# A minibinder for the proline loop of an mRNA interferase

A proline in a surface loop sat at the centre of this site, with a partly hydrophobic helix alongside and acidic residues around the rim. The target was the mRNA interferase from endosymbiont GvMRE of Glomus versiforme, and the binder was a helical minibinder of 92 residues. All structures here were predicted, and every binding outcome was computed from them rather than measured.

Target sequence: MTIVKNNFPKKGEIWLLRNSERIKELKKDYRPVLIISNDERNEYDDSVVVVPTTTDDLENILPVEVFIDNTSETGLDYPSKILCDSPFTWNKEIRFERKLGTADKETMEQVKKAWSLAFIWE

Starting binder: HDDDDDDDGRRRWFERLRRRGGSRRVRRLYREWADSYFDYLRRRLPRFSPDQALRILRAFRNQVRQLYRAIGEDSSELERRIDRAERAVRRR

Backbone model:
């Protein structure tokens, strides 16, 4: 499948999510999230699958979490960790405030490992 | 990981792993994660102050010890790599 250029949220992108009343476990009105669903879904489905970030407790990262820098590439304001064991589905048109940046390939490899550990199927 | 919703999350995680962690595949996945994640962290340490980098390395060493104990394996080689990274940070 040929990925069509540039008008949908893509895997590895970091977006600012508007967290209204739907996700009460996220304590803030706005929260950066990382897109983890594949781009075939991201292009054609109404929703994508994301994992949230937090700035809490950065020195105690579980195997299911990944540290991510605040750089010009990620667009994050603060050093954060990605909570790979907490995926959720998000509607593309209602919830995304804006794109912040991208996680690099090395970060995405760590996300893959963390996610695999969170959902090991023996 | 939210402190309010997942208190003792780190403790629960390793306790569950200890109970389940008998399979060779699961133990291999955690070893591979630990090795890969150390290299990932090490490359990012220069972006932190020396004091922060040392705290990060100390926390990771403690996690490695807990993890390898939970999977019944020896963490000494990875701990020596962490020790070398600590020494490099101290020379900054």

Each design was made from the template, meaning the best binder up to that point.

## Helix 2 and the facing target helix

The first design combined D2N, D4E and R43Y. Binder Asp2 and Asp4 had no stable contact with the target, while Arg43 formed a salt bridge with target Glu106. According to the prediction, the variant bound worse than the template. It could not be placed reliably on the target. Losing the salt bridge was a plausible cause, though the three changes were not separated.

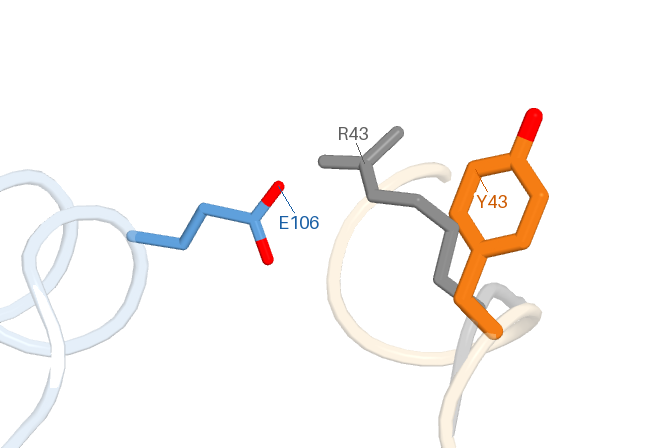
R43Y beside target Glu106, with the old side chain in gray, the new one in orange and target residues in blue. The close-ups each come from a single predicted structure, whose polar contacts are dashed; a bond that most other predictions lack is treated as absent in the text.

Y37L, Y40T and E86I came next. Binder Tyr37 and Tyr40 both lay against target Val66 and Gln110 and hydrogen-bonded to the backbone of target Phe67. Tyr40 also met target Glu106 and Thr107, while binder Glu86 had no lasting partner. Scoring of the modelled complex placed this design far below the template. No dependable binding mode emerged, probably because the smaller side chains could not replace the tyrosines' packing and hydrogen bonds.

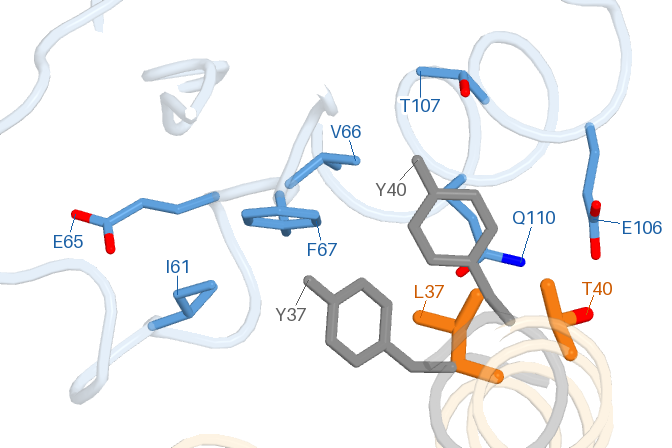
Y40T and Y37L laid onto the earlier design's pose, near target Val66, Phe67, Thr107 and Gln110.

Another design carried R10P, S36A and R44Q. Binder Arg10 had contacted target Asn60 and Leu62, Ser36 had hydrogen-bonded to target Gln110, and Arg44 had paired with target Asp104 and Glu106. Computationally, this binder compared very unfavorably with the template. Its position on the target was uncertain. Proline may have disrupted helix 1, but the loss of polar contacts on helix 2 could also have contributed.

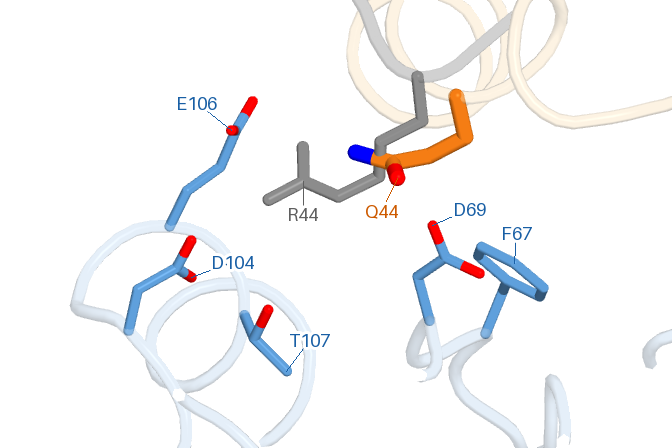
R44Q among target Asp69, Asp104, Glu106 and Thr107.

Y37L was then made alone, replacing the ring that touched target Val66 and Gln110 and the hydroxyl available to the Phe67 backbone. Placed in the template, it shifted predicted binding very unfavorably. Again there was no reliable pose. This change was enough for a large loss by itself, suggesting that hydrophobic bulk without a hydrogen-bonding group did not suit the position.

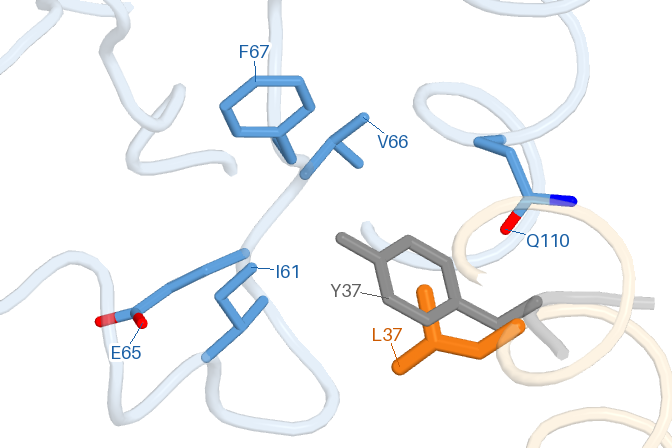
Y37L near target Ile61, Val66, Phe67 and Gln110.

V26Y, S36Y and R44H were introduced together. Binder Val26 had rested on target Ile120 and Glu122, Ser36 had met target Gln110 and Lys113, and Arg44 had bridged to target Asp104 and Glu106. The prediction had this variant binding far worse than the template. It found no clear placement. Tyrosines may have crowded positions that held small residues, although no single change could be blamed. The starting binder remained the template.

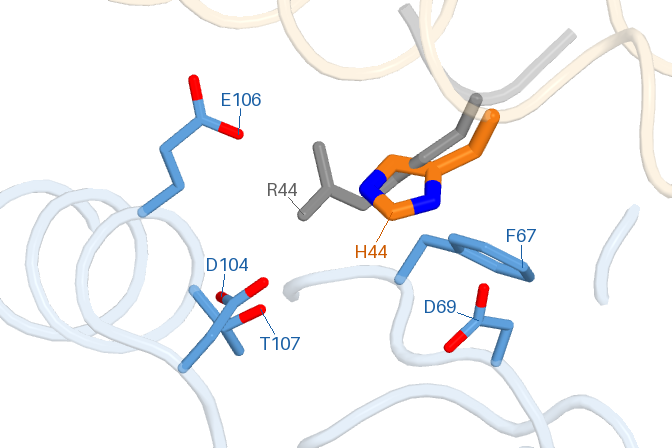
R44H with target Phe67, Asp69, Asp104 and Glu106.

## The target loop and the rim of the site

The next design combined G9R, Y30F and I56F. Binder Gly9 and Ile56 made no consistent contact, and Tyr30 lay on target Pro63 and Leu117. Scoring put its predicted binding above the template, and it became the new template.

Binder Arg9 now formed salt bridges with target Glu65 and Asp85. Phe30 kept the tyrosine's partners and added target Ile120, while Phe56 on helix 3 covered target Leu58, Glu59 and Phe67. Charge pairing and wider hydrophobic contact both seemed likely to help, but their shares were unknown. Binder Asp6 also ended up near target Asp57.

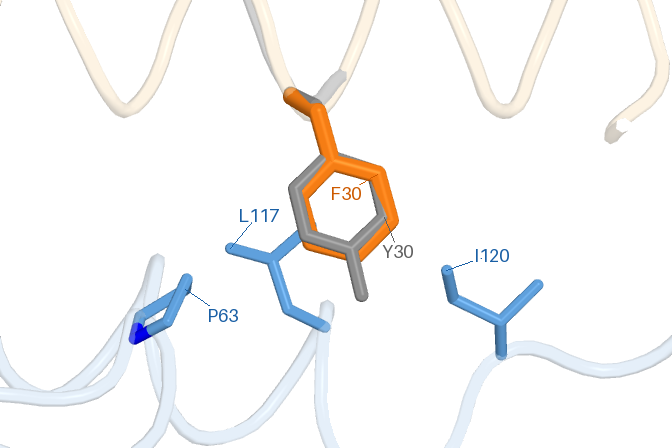
Y30F against target Pro63, Leu117 and Ile120.

D6V removed that binder aspartate from beside the similarly charged target Asp57. Computationally, the binder carrying it bound comparably to the template, and the change was not kept. Val6 found no regular partner, and binder Arg10 stopped packing against target Asn60. Any repulsion at this edge was probably weak.

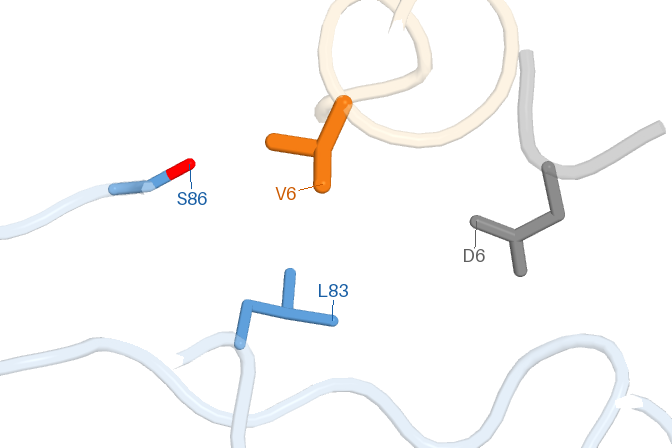
D6V near target Leu83 and Ser86, with the old binder laid onto the new pose.

Q63N shortened a helix 3 side chain that had leaned on target Ile61 and hydrogen-bonded to its backbone. In the template, it shifted modelled binding favorably and was carried forward. Binder Asn63 kept the hydrogen bond without the packing, and binder Arg9 came close to the positive target Lys81. The shorter amide may have made the bond with less strain, but the contacts did not explain the gain.

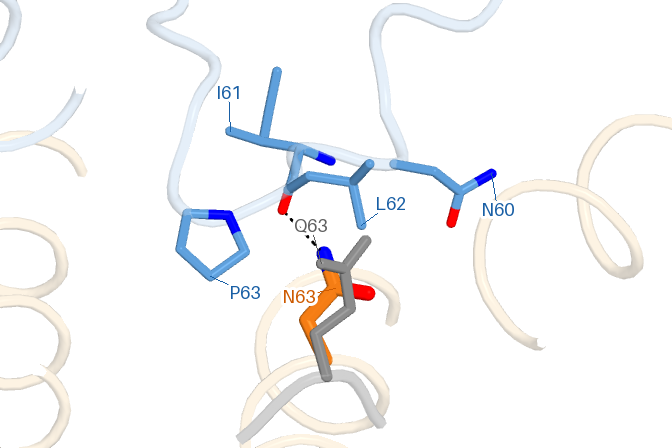
Q63N beside target Asn60, Ile61, Leu62 and Pro63.

S23A altered a binder loop residue that only grazed target Glu122. According to the prediction, the variant bound worse than the template. Ala23 had no stable contact, and binder Val26 lost its packing on target Ile120. Serines often stabilize the start of a helix, so this one may have helped to position helix 2.

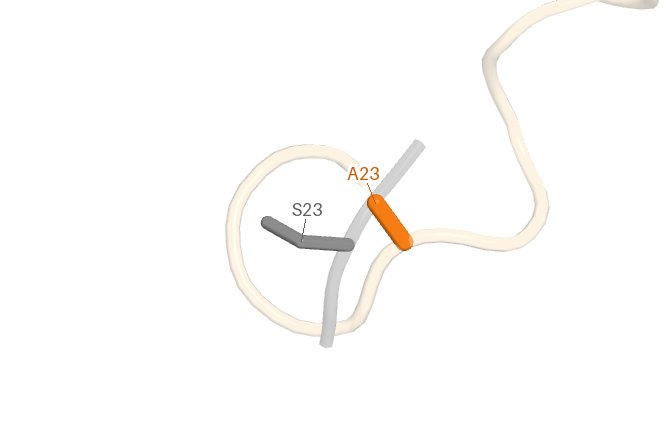
S23A with the old binder laid onto the new pose and no target residue close enough to draw.

R44F replaced the binder arginine that paired with target Asp104 and Glu106 and hydrogen-bonded to target Thr107. Scoring of the model placed it level with the template, which stayed unchanged. Phe44 settled against target Phe67, and several packing contacts along the target loop were rearranged. New hydrophobic contact may have offset the lost salt bridges.

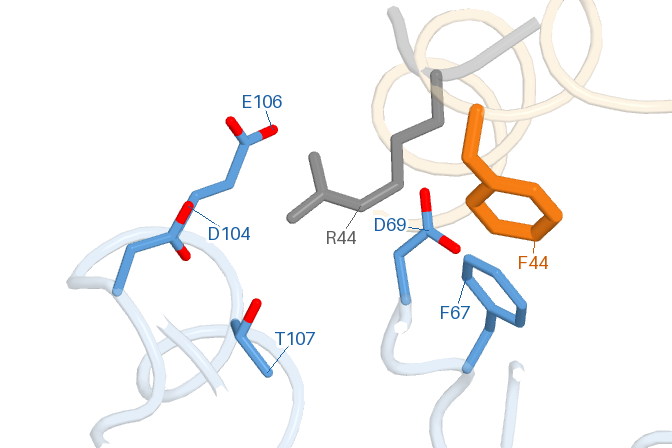
R44F among target Phe67, Asp104, Glu106 and Thr107.

## The aromatic core and its flanks

F14M was combined with the reversions F30Y and N63Q. Binder Phe14 had touched target Leu62, Phe30 had covered target Pro63, Leu117 and Ile120, and binder Asn63 had bonded to the backbone of target Ile61. Computationally, this binder compared unfavorably with the template. Met14 made no steady contact, Tyr30 lost target Ile120, and Gln63 only brushed the loop. Any of these losses could have contributed.

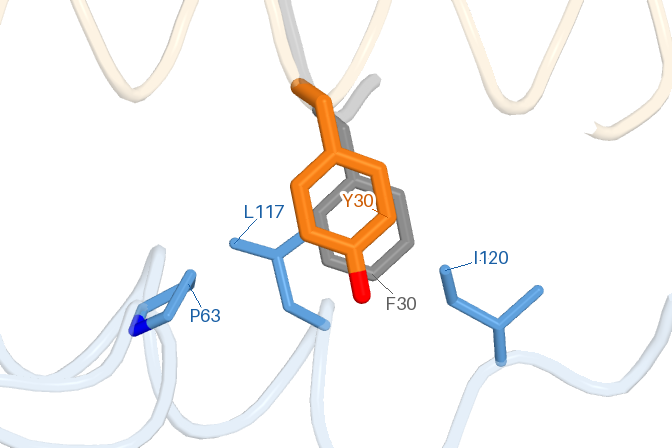
F30Y beside target Pro63, Leu117 and Ile120.

Y37D replaced a binder tyrosine that, in this template, packed against target Ile61 and Gln110 and bonded to the Phe67 backbone. The change shifted predicted binding unfavorably. Asp37 hydrogen-bonded to target Gln110 instead, and binder Arg44 lost its bridge to target Asp104. Together with Y37L, this suggested that neither a small polar group nor a purely hydrophobic one could do both jobs of the tyrosine.

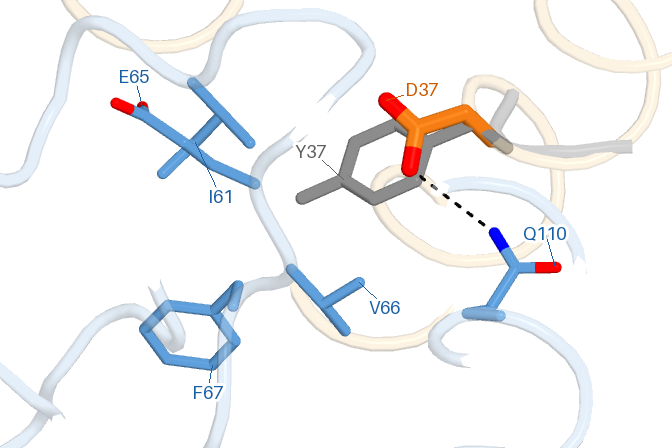
Y37D near target Ile61, Val66, Phe67 and Gln110.

R9E, W33I and S36N followed. Binder Arg9 had paired with target Glu65 near Lys81, Trp33 had spanned target Pro63 and Leu117, and Ser36 had met target Gln110 and Lys113. The variant was predicted to bind far worse than the template. No trustworthy pose was obtained. An acid facing target Glu65, the missing indole ring and crowding at binder position 36 were all possible causes.

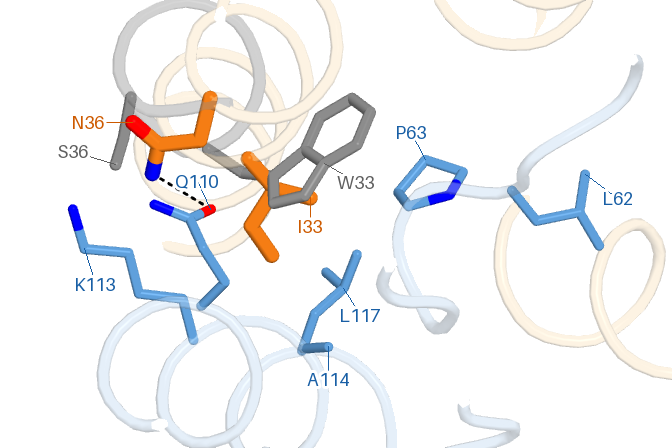
W33I and S36N with target Pro63, Gln110, Lys113 and Leu117.

R25I changed a helix 2 arginine that lay at the limit of contact with target Trp121 and Glu122. Scoring put its expected binding below the template. Ile25 had no lasting partner, binder Phe30 lost target Ile120, and binder Asp6 and Asp7 came near target Asp56 and Asp57. The arginine may have offered a loose attraction to the target's acidic end, though its own contacts explained little.

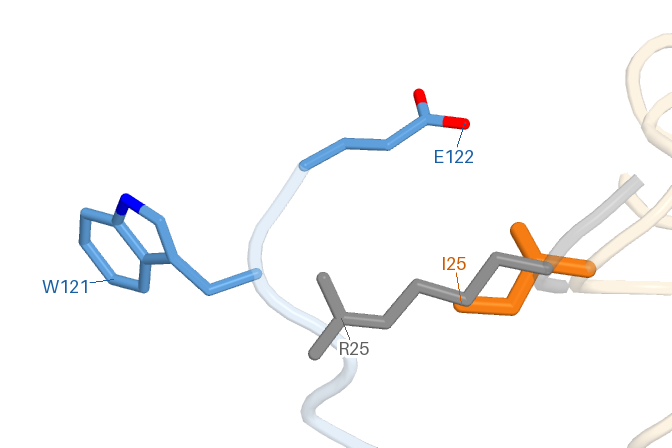
R25I next to target Trp121 and Glu122.

## Helix 1 against the proline loop

R9M, R10M and S23D were made together. Binder Arg9 had bridged to target Glu65, Arg10 had lain along target Asn60 and Leu62, and Ser23 had skimmed target Glu122. Computationally, the design bound less favorably than the template. Met9 scarcely reached target Asp57, Met10 kept only target Leu62, and Asp23 had no stable contact. As with S23A, binder Val26 lost target Ile120, so the loop change was as plausible a cause as the missing salt bridge.

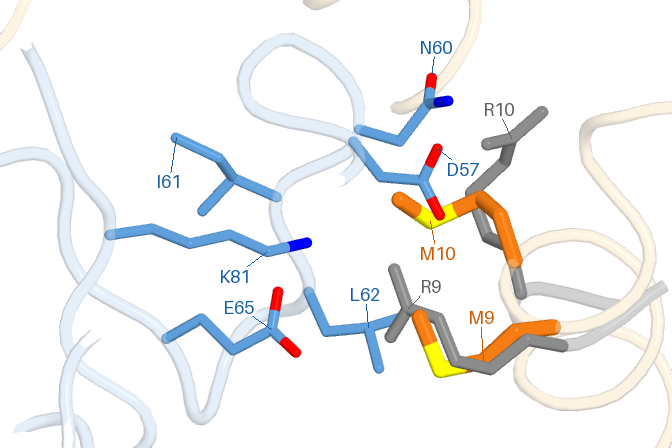
R10M and R9M near target Asp57, Asn60, Leu62 and Glu65.

F14Y added a hydroxyl to the binder ring that rested on target Leu62. Placed in the template, it shifted computed binding favorably and was adopted. Tyr14 contacted both target Leu62 and Pro63, and binder Tyr37 regained target Val66, while binder Arg55 lost its packing on target Glu59. No new hydrogen bond appeared, so better seating of the ring was the likelier reason.

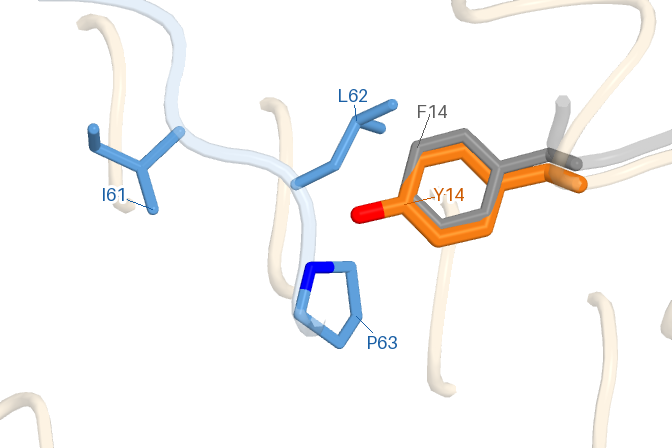
F14Y against target Ile61, Leu62 and Pro63.

R10A trimmed the binder arginine lying along target Asn60 and Leu62. According to the prediction, the variant bound about as well as the template, and Arg10 was retained. Ala10 made only faint contact with those residues, while binder Arg47 and Arg55 gained packing on target Asp69 and Glu59, respectively. The long side chain at position 10 apparently added little.

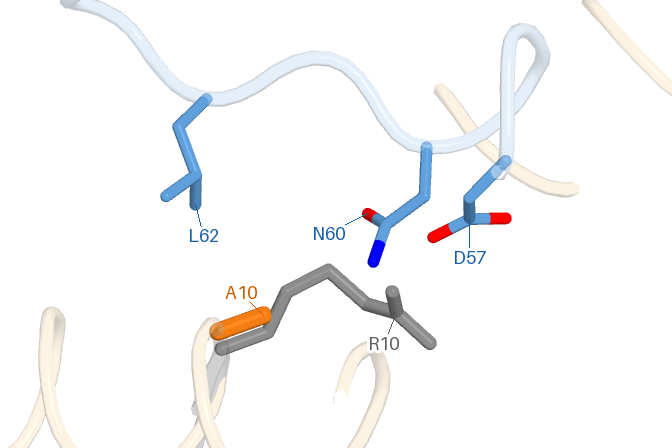
R10A beside target Asp57, Asn60 and Leu62.

## The whole interface

The best design overall carried G9R, F14Y, Y30F, I56F and Q63N. It was predicted to bind far better than the starting binder, and its interface was modelled with confidence.

Final binder: HDDDDDDDRRRRWYERLRRRGGSRRVRRLFREWADSYFDYLRRRLPRFSPDQALRFLRAFRNNVRQLYRAIGEDSSELERRIDRAERAVRRR

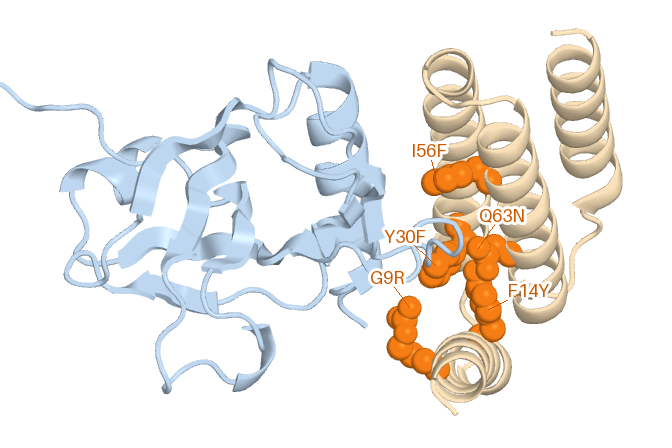
The final complex, with the target in pale blue, the binder in pale orange and side chains that differ from the start as orange spheres.

The predictions favored aromatic cover over target Leu62, Pro63, Leu117 and Ile120, supplied by binder Trp13, Tyr14, Phe30 and Trp33. Next to this patch, binder Tyr37 and Tyr40 combined ring packing with hydrogen bonds to the backbone of target Phe67. Single changes supported tyrosine at binder positions 14 and 37, and the short amide of Asn63 facing the backbone of target Ile61. Binder Arg9, Phe30 and Phe56 were favored as a group, while Trp33, Ser36 and Tyr40 were only replaced alongside other residues.

At the acidic rim, the favored design paired binder arginines 9, 43, 44, 47 and 55 with target carboxylates. Not every arginine was needed, since position 44 accepted phenylalanine and position 10 accepted alanine. The predictions argued against leucine or aspartate at binder position 37 and, less directly, against larger residues at 36 or proline at 10. They also favored keeping binder Ser23 and Arg25, which mattered despite hardly touching the target.